# Antibody Fv design against a peptidase S26 domain-containing protein

The starting design is an antibody Fv with a heavy chain (HC) and a light chain (LC), each numbered sequentially rather than by an antibody scheme. It sits on a patch of strands and loops of a peptidase S26 domain-containing protein from a Planctomycetota bacterium. All structures here are predicted, and the binding outcomes are computed from them rather than measured.

Target sequence, possibly one domain of the protein: MKAPAIRRLQVNLRRLSWAISLGAICYLAWRFESLTLPANGCSPLARFQVGQTLLTDSHPKIMAVGDALLFRAAGEIHLARVAALRGSDGLDSRTGGSALQTVDGDLGLWVLADNPRCPGRDSSSLGWIKGDDVCARVLFVWPW

Starting design: VH: EVQLLESGGGLVQPGGSLRLSCAASGFTFSKYAMSWVRQAPGKGLEWVSAIYVIEGETYYADSVKGRFTISRDNSKNTLYLQMNSLRAEDTAVYYCAKLDASLDYWGQGTLVTVSS VL: DIQMTQSPSSLSASVGDRVTITCRASQSVENRLNWYQQKPGKAPKLLIYAASTLQSGVPSRFSGSGSGTDFTLTISSLQPEDFATYYCQQNYPPPLLTFGQGTKVEIK

Co-folded model of the target and the binder:
Amino acid sequence: MKAPAIRRLQVNLRRLSWAISLGAICYLAWRFESLTLPANGCSPLARFQVGQTLLTDSHPKIMAVGDALLFRAAGEIHLARVAALRGSDGLDSRTGGSALQTVDGDLGLWVLADNPRCPGRDSSSLGWIKGDDVCARVLFVWPW
Amino acid sequence: EVQLLESGGGLVQPGGSLRLSCAASGFTFSKYAMSWVRQAPGKGLEWVSAIYVIEGETYYADSVKGRFTISRDNSKNTLYLQMNSLRAEDTAVYYCAKLDASLDYWGQGTLVTVSS
Amino acid sequence: DIQMTQSPSSLSASVGDRVTITCRASQSVENRLNWYQQKPGKAPKLLIYAASTLQSGVPSRFSGSGSGTDFTLTISSLQPEDFATYYCQQNYPPPLLTFGQGTKVEIK
Repeated sequence: MKAPAIRRLQVNLRRLSWAISLGAICYLAWRFESLTLPANGCSPLARFQVGQTLLTDSHPKIMAVGDALLFRAAGEIHLARVAALRGSDGLDSRTGGSALQTVDGDLGLWVLADNPRCPGRDSSSLGWIKGDDVCARVLFVWPW
Repeated sequence: EVQLLESGGGLVQPGGSLRLSCAASGFTFSKYAMSWVRQAPGKGLEWVSAIYVIEGETYYADSVKGRFTISRDNSKNTLYLQMNSLRAEDTAVYYCAKLDASLDYWGQGTLVTVSS
Repeated sequence: DIQMTQSPSSLSASVGDRVTITCRASQSVENRLNWYQQKPGKAPKLLIYAASTLQSGVPSRFSGSGSGTDFTLTISSLQPEDFATYYCQQNYPPPLLTFGQGTKVEIK
């Protein structure tokens, strides 16, 4: 039995533990972001209030009808909800397509704002949003 | 100041063709969807067609599908409606409108009369 | 397609009257219901969007209410310039925009 060999194994396991922890922190920081709705603005979605902080997935893998999202259009970021999805099969979720889709660049999203006191742009004026223009999926209000 | 000016209306025989134009100013044309709405003499408003922004997708009322084509030229700030195979029931004033969740600004209209 | 039915098709009223026009959709349009005013020989003018939000420059005597399938346009005190035809219009399921058949408001 070698005390130096056991000590070397303990140090290596501790270094691996630190590396895993750092990797997990970097992954969480890369994927998840917070957004605070400006107190002097308004929310395009009635379920969210100004001053609330939203936790978002900035690299969403999936999207479902009813989800809230952030998307880019005309150089600006907008908040809306998914009313319909159109996958690679071209089928609209309202007429036979799936209401849960993988987010890829060709995904079609029909998105709607629902707070009339907050004029936000949505599909009613823009048409279908592309998966490439999705910035984040809203997970929940933080703190919950 | 948003301004929309339609042109190209006139008298045409059934089966004929006509192209309407709508010159837009006072807003960033390329950022907004556009729509055509028509009104037959003494009748209500009827939506005809819309063209959207991101994919440039076009949509048509069933009454004109396959006969009418909406298009836009963002470099000229102009909306078009190509009307083919015209019928007597297409006789109407044709309005161009800016589409931003609603039809918030309208032109004064151009009359299309389809008559033998 | 979503069918939009306005009621009444016409009405007669006096200046100062409270006027109510209803619009019913064949299926829910949520709050995606707009109201327009049209005077003879003129283009339509947007009054109300998103069921209840007044367009800029529209007098406060106009108000909209409702959601889902049943909507109401109310003129609290009718003025001489309000004699016109009123249309509701939905912009809910993409991409079809559908108008009601109109309600003509006339002098009694």

Binder residues carry an HC or LC prefix, and unprefixed residues belong to the target. The HC grips one loop: HC A33, HC V53 and HC I54 form backbone hydrogen bonds with S125 and L126, while HC Y52 lies against W110, L126 and G127. HC E55, HC E57 and LC E30 make salt bridges with K130, R86 and R81, respectively. The LC also covers R94, W110, L112 and P116.

Each trial modifies the working design, the best so far, which is initially the starting design.

## 1. HC Y52D and HC L99G

Between the working design and the HC Y52D, HC L99G variant, the working design is predicted to bind far better. The variant cannot be placed reliably on the target. Aspartate puts a small, charged group where a ring covered W110, L126 and G127, a plausible cause. HC L99 only grazed S124 and S125, but glycine could also loosen CDR-H3.

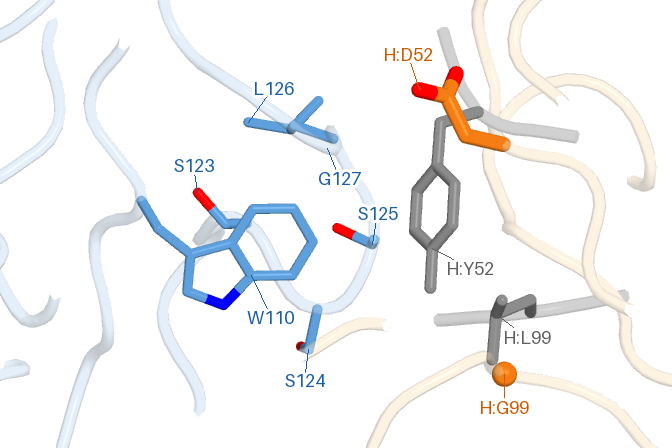
HC Y52D and HC L99G near W110 and S123–G127, with old side chains in gray, new ones in orange and target residues in blue. Throughout, dashed lines are the polar contacts of just the one model drawn; the text goes by what most predictions agree on, which may be fewer bonds.

## 2. HC A33S and HC E57T

With HC A33S and HC E57T, modelled binding holds about steady, and neither is kept. HC S33 still hydrogen-bonds to the S125 backbone, and HC D100 and HC A101 gain bonds to S125. Against that, HC T57 gives up the R86 salt bridge, HC V53 loses its bond to L126 and LC A50 leaves P116. The gains and losses may cancel.

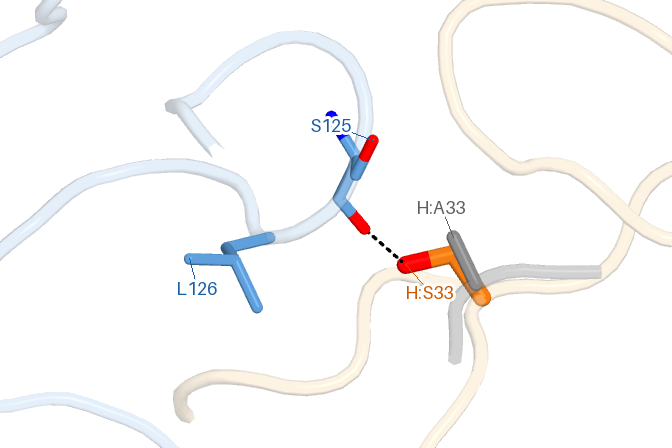
HC A33S beside S125 and L126.

## 3. LC N31E

The LC N31E variant shows essentially unchanged predicted binding and is set aside. The asparagine only brushed D114, and the glutamate finds no lasting partner. Packing of LC A50 on P116 and LC P94 on W110 also lapses, at no evident cost.

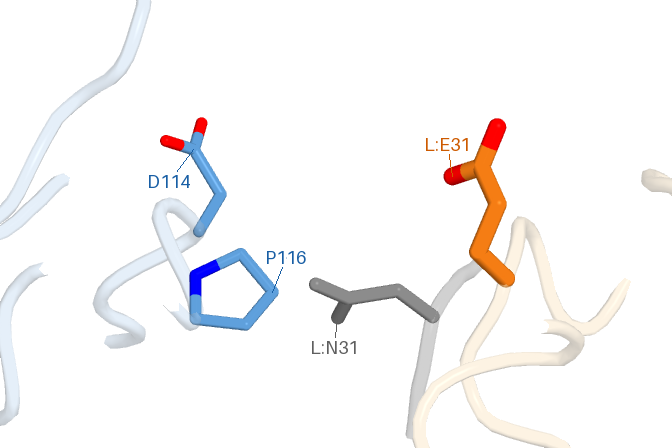
LC N31E near D114 and P116.

## 4. HC S102A and LC L96P

After HC S102A and LC L96P, computed affinity stays about level, so the working design stands. Neither position touches the target consistently, before or after. HC E57 trades its R86 salt bridge for a hydrogen bond to the W128 backbone, and the same two packing contacts lapse as in trial 3.

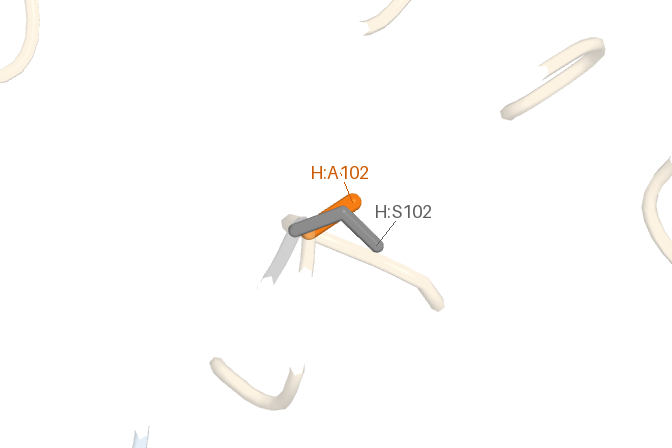
HC S102A, with no target residue close enough to draw.

## 5. HC Y52F, HC I54K and LC Y92S

Set against the variant with HC Y52F, HC I54K and LC Y92S, the working design is by far the better predicted binder. The variant has no trustworthy pose. It removes the hydroxyl of HC Y52, puts a charge where HC I54 lay against L126, and takes the LC Y92 ring away from L112. The new lysine might also be repelled by R86 or K130, but no single replacement can be blamed.

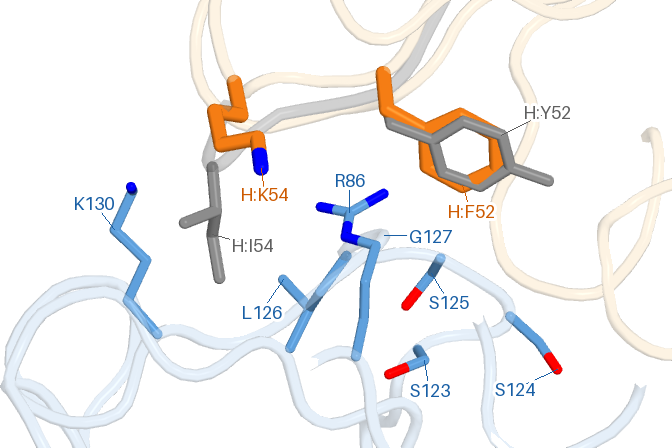
HC Y52F and HC I54K with R86, S123–G127 and K130.

## 6. LC T53Y

With LC T53Y, binding rises in the model, and this variant becomes the working design. Threonine hardly reached P116, whereas tyrosine lies against both P116 and R117. Aromatic rings pair well with proline rings and arginine side chains, which probably explains the gain. As the only change, this replacement earns the credit.

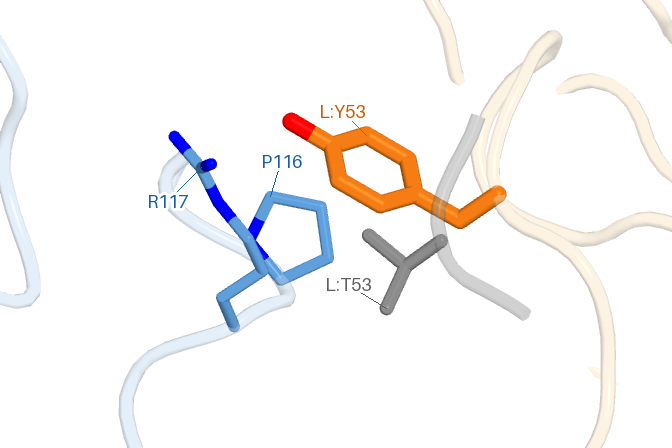
LC T53Y beside P116 and R117.

## 7. LC Y92N

The LC Y92N variant shows about the same computed binding and is not adopted. Although LC Y92 touched L112 at the start, it has no stable contact in the current working design, and neither does asparagine. In this pose the ring appears dispensable.

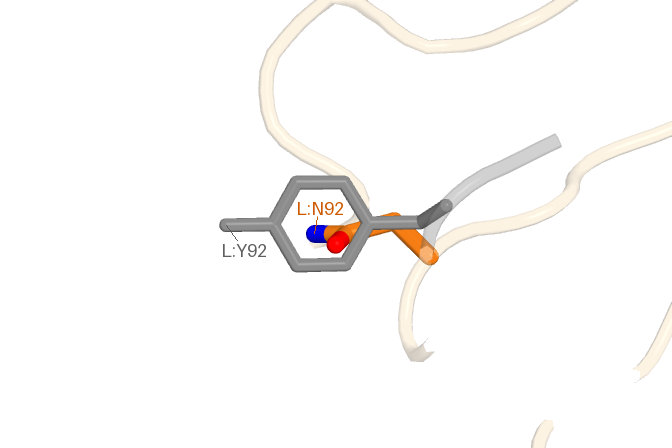
LC Y92N, with no target residue within drawing range.

## 8. HC Y52F and LC P93S

As a result of HC Y52F and LC P93S, predicted affinity decreases, and both are dropped. HC F52 keeps the tyrosine's packing and adds S125, and LC Y92 returns to L112. However, LC P93 rested on W110 and L112, while serine only skims R94. The backbone bonds from HC A33 to S125 and HC V53 to L126 also disappear. Losing the proline's nonpolar surface may matter, though the missing tyrosine hydroxyl cannot be ruled out.

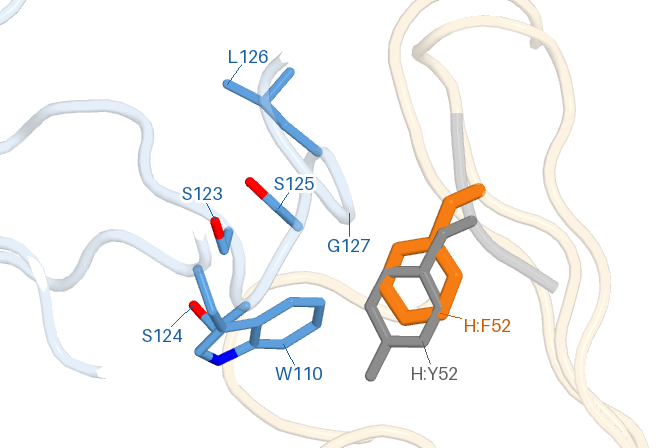
HC Y52F against W110 and S123–G127.

## 9. HC Y32R, LC E30N and LC Y53L

Comparing the HC Y32R, LC E30N, LC Y53L variant with the working design, the prediction strongly favors the working design. HC Y32 lay against R121, and arginine brings a like charge close to it. LC N30 forfeits the R81 salt bridge, and LC L53 reaches P116 but not R117. Each change plausibly hurts, and a new contact between LC P95 and W110 does not make up for them.

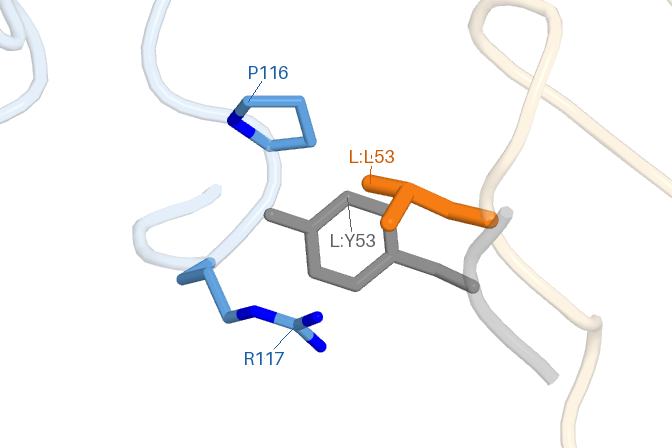
LC Y53L beside P116 and R117.

## 10. LC Y49F, LC Y53D and LC L96Y

With LC Y49F, LC Y53D and LC L96Y, modelled binding drops, and the working design is retained. The framework residue LC Y49 rested on P116, which phenylalanine only grazes. LC D53 keeps P116 but loses R117, despite their opposite charges. LC Y96 stays clear of the target, as the leucine did, and LC P94 gains a backbone bond to R94. Thinner coverage of P116 and R117 is the likely cost.

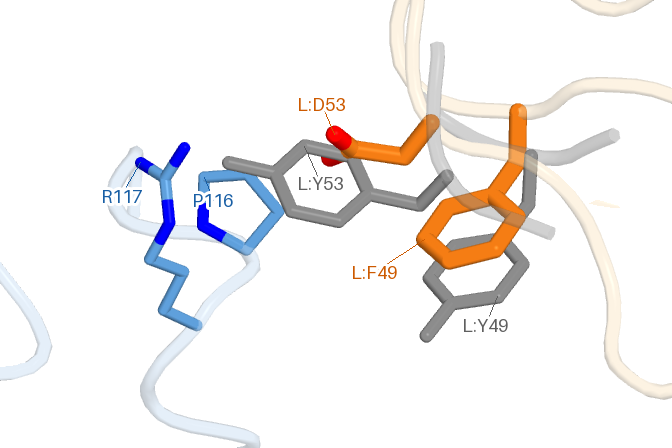
LC Y53D and LC Y49F around P116 and R117.

## 11. HC Y32T and HC L99N

The HC Y32T, HC L99N variant shows better predicted binding and becomes the working design. The new side chains do little directly: HC T32 loses the tyrosine's contact with R121, and HC N99 only brushes S124. Instead, HC K31 now packs against R121 and HC Y52 extends over S124 and S125, while HC A33 and HC V53 lose their backbone bonds and HC E55 its packing on K130. Smaller or more polar residues may let the HC settle differently, but the contacts do not fully explain the gain or assign it to either replacement.

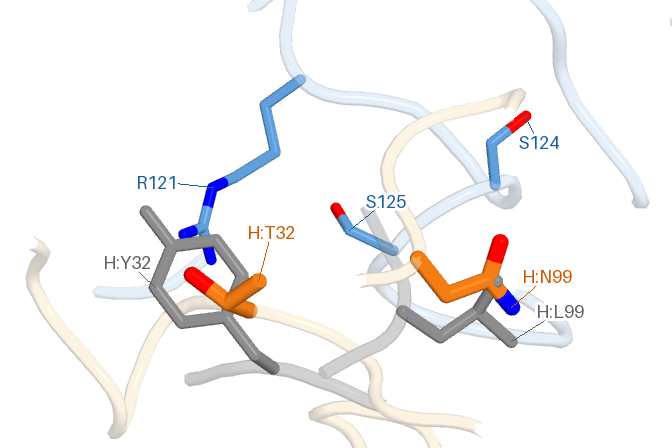
HC Y32T and HC L99N near R121, S124 and S125.

## 12. LC N31E, LC Y92N and LC P94F

Following LC N31E, LC Y92N and LC P94F, computed affinity falls, and none is carried forward. LC P94 lay against R94, whereas phenylalanine makes only glancing contact with R94 and W110. LC N92 loses a faint touch on R94, and LC position 31 stays free. The HC regains contacts with R86 and K130 and picks up A74, but loses the packing gained in trial 11. The new ring apparently finds no snug seat in this combination.

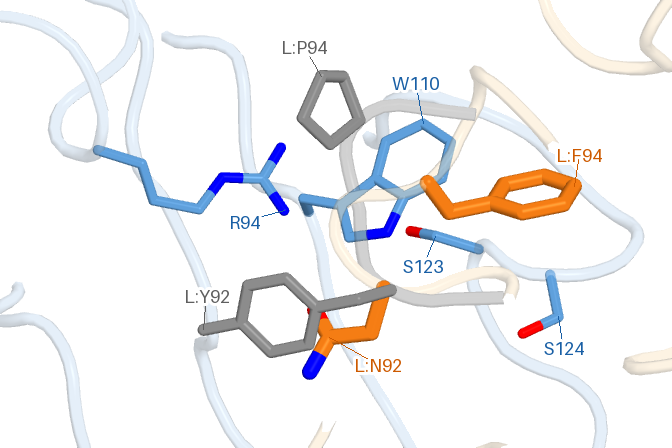
LC P94F and LC Y92N with R94, W110, S123 and S124.

## 13. HC N99I and LC Y53T

Of the HC N99I, LC Y53T variant and the working design, the latter is expected to bind far better. Returning to threonine gives up R117 and most contact with P116, undoing trial 6. HC I99, like asparagine, scarcely meets the target. HC K31 also leaves R121, HC E57 loses its bond to W128, and LC A50 leaves P116. The missing ring probably contributes, though the isoleucine may share the blame.

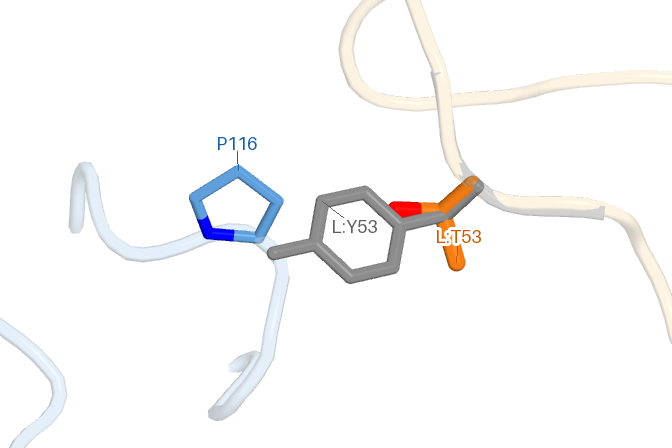
LC Y53T beside P116, with the old binder laid onto the new pose.

## 14. HC Y52S and LC Y53R

With HC Y52S and LC Y53R, binding drops sharply in the model, so both are discarded. No dependable pose emerges. Serine is too small to cover W110 and S124–G127 as HC Y52 did, and LC R53 would place a positive charge beside R117. Either could account for the loss.

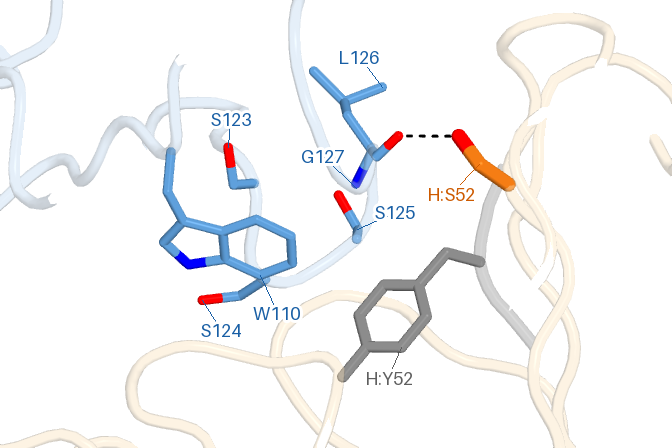
HC Y52S facing W110 and S123–G127.

## 15. HC A33I and LC Y49K

The HC A33I, LC Y49K variant shows far poorer predicted binding and is not kept. HC I33 still lies against S125, but LC K49 loses the tyrosine's hold on P116. The pose shifts: HC K31 leaves R121 and HC Y52 leaves S124, while HC E57 regains R86. The branched isoleucine may crowd the loop, and lysine is probably a poor substitute for a ring against proline.

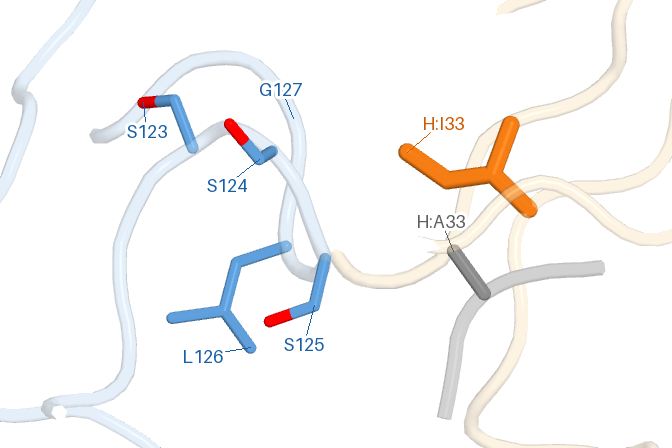
HC A33I beside S123–G127.

## 16. LC N31E, LC P94F and LC L96P

As a result of LC N31E, LC P94F and LC L96P, predicted affinity increases, and the variant becomes the working design. Where LC P94 met only R94, phenylalanine nestles among A84, D92, R94, W110 and W128. Backbone hydrogen bonds form from LC F94 and LC P95 to R94, and from LC P93 to W110. LC P96 just grazes R94, and LC E31 remains free.

Trial 12 also had LC N31E and LC P94F, so the difference lies in keeping LC Y92, adding LC P96, or both. The proline, which brought no gain in trial 4, may shape CDR-L3 so that the ring can enter this site.

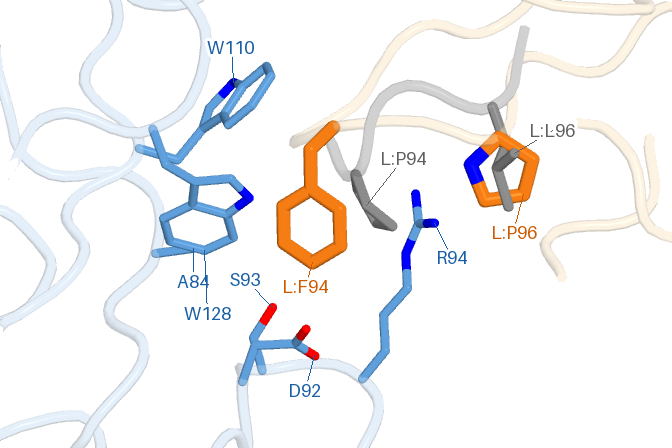
LC P94F and LC L96P with A84, D92, S93, R94, W110 and W128.

## The final design

The best design is the trial 16 variant, carrying HC Y32T, HC L99N, LC N31E, LC T53Y, LC P94F and LC L96P. It is predicted to bind far better than the starting design, with a confidently modelled interface.

Final design: VH: EVQLLESGGGLVQPGGSLRLSCAASGFTFSKTAMSWVRQAPGKGLEWVSAIYVIEGETYYADSVKGRFTISRDNSKNTLYLQMNSLRAEDTAVYYCAKNDASLDYWGQGTLVTVSS VL: DIQMTQSPSSLSASVGDRVTITCRASQSVEERLNWYQQKPGKAPKLLIYAASYLQSGVPSRFSGSGSGTDFTLTISSLQPEDFATYYCQQNYPFPPLTFGQGTKVEIK

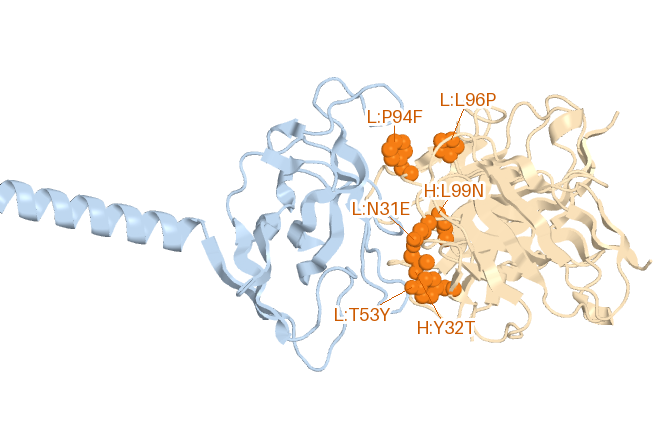
The whole final complex, with the target in pale blue, the binder in pale orange and side chains that differ from the start as orange spheres.

## What this target wants from a binder

The predictions favor aromatic rings at three sites. LC Y53, the only gain isolated to one replacement, covers P116 and R117, with LC Y49 also on P116. HC Y52 spans W110 and S124–G127, and every variant replacing it fares worse, though always alongside other changes. LC F94 fills the site by R94, W110 and W128, but does so only in the variant with both LC Y92 and LC P96.

Around these rings, the models favor backbone hydrogen bonds from HC V53 and HC I54 to S125 and L126, and from CDR-L3 to R94 and W110. They also favor a small HC A33 against S125, an acidic LC E30 opposite R81, and the polar pair HC T32 and HC N99. The R86 salt bridge appears optional, and LC position 31 accepts asparagine or glutamate.

On the evidence of combined replacements, the predictions argue against shrinking the rings, adding bulk at HC position 33, removing LC P93, or placing new positive charges near R117, R121 or K130.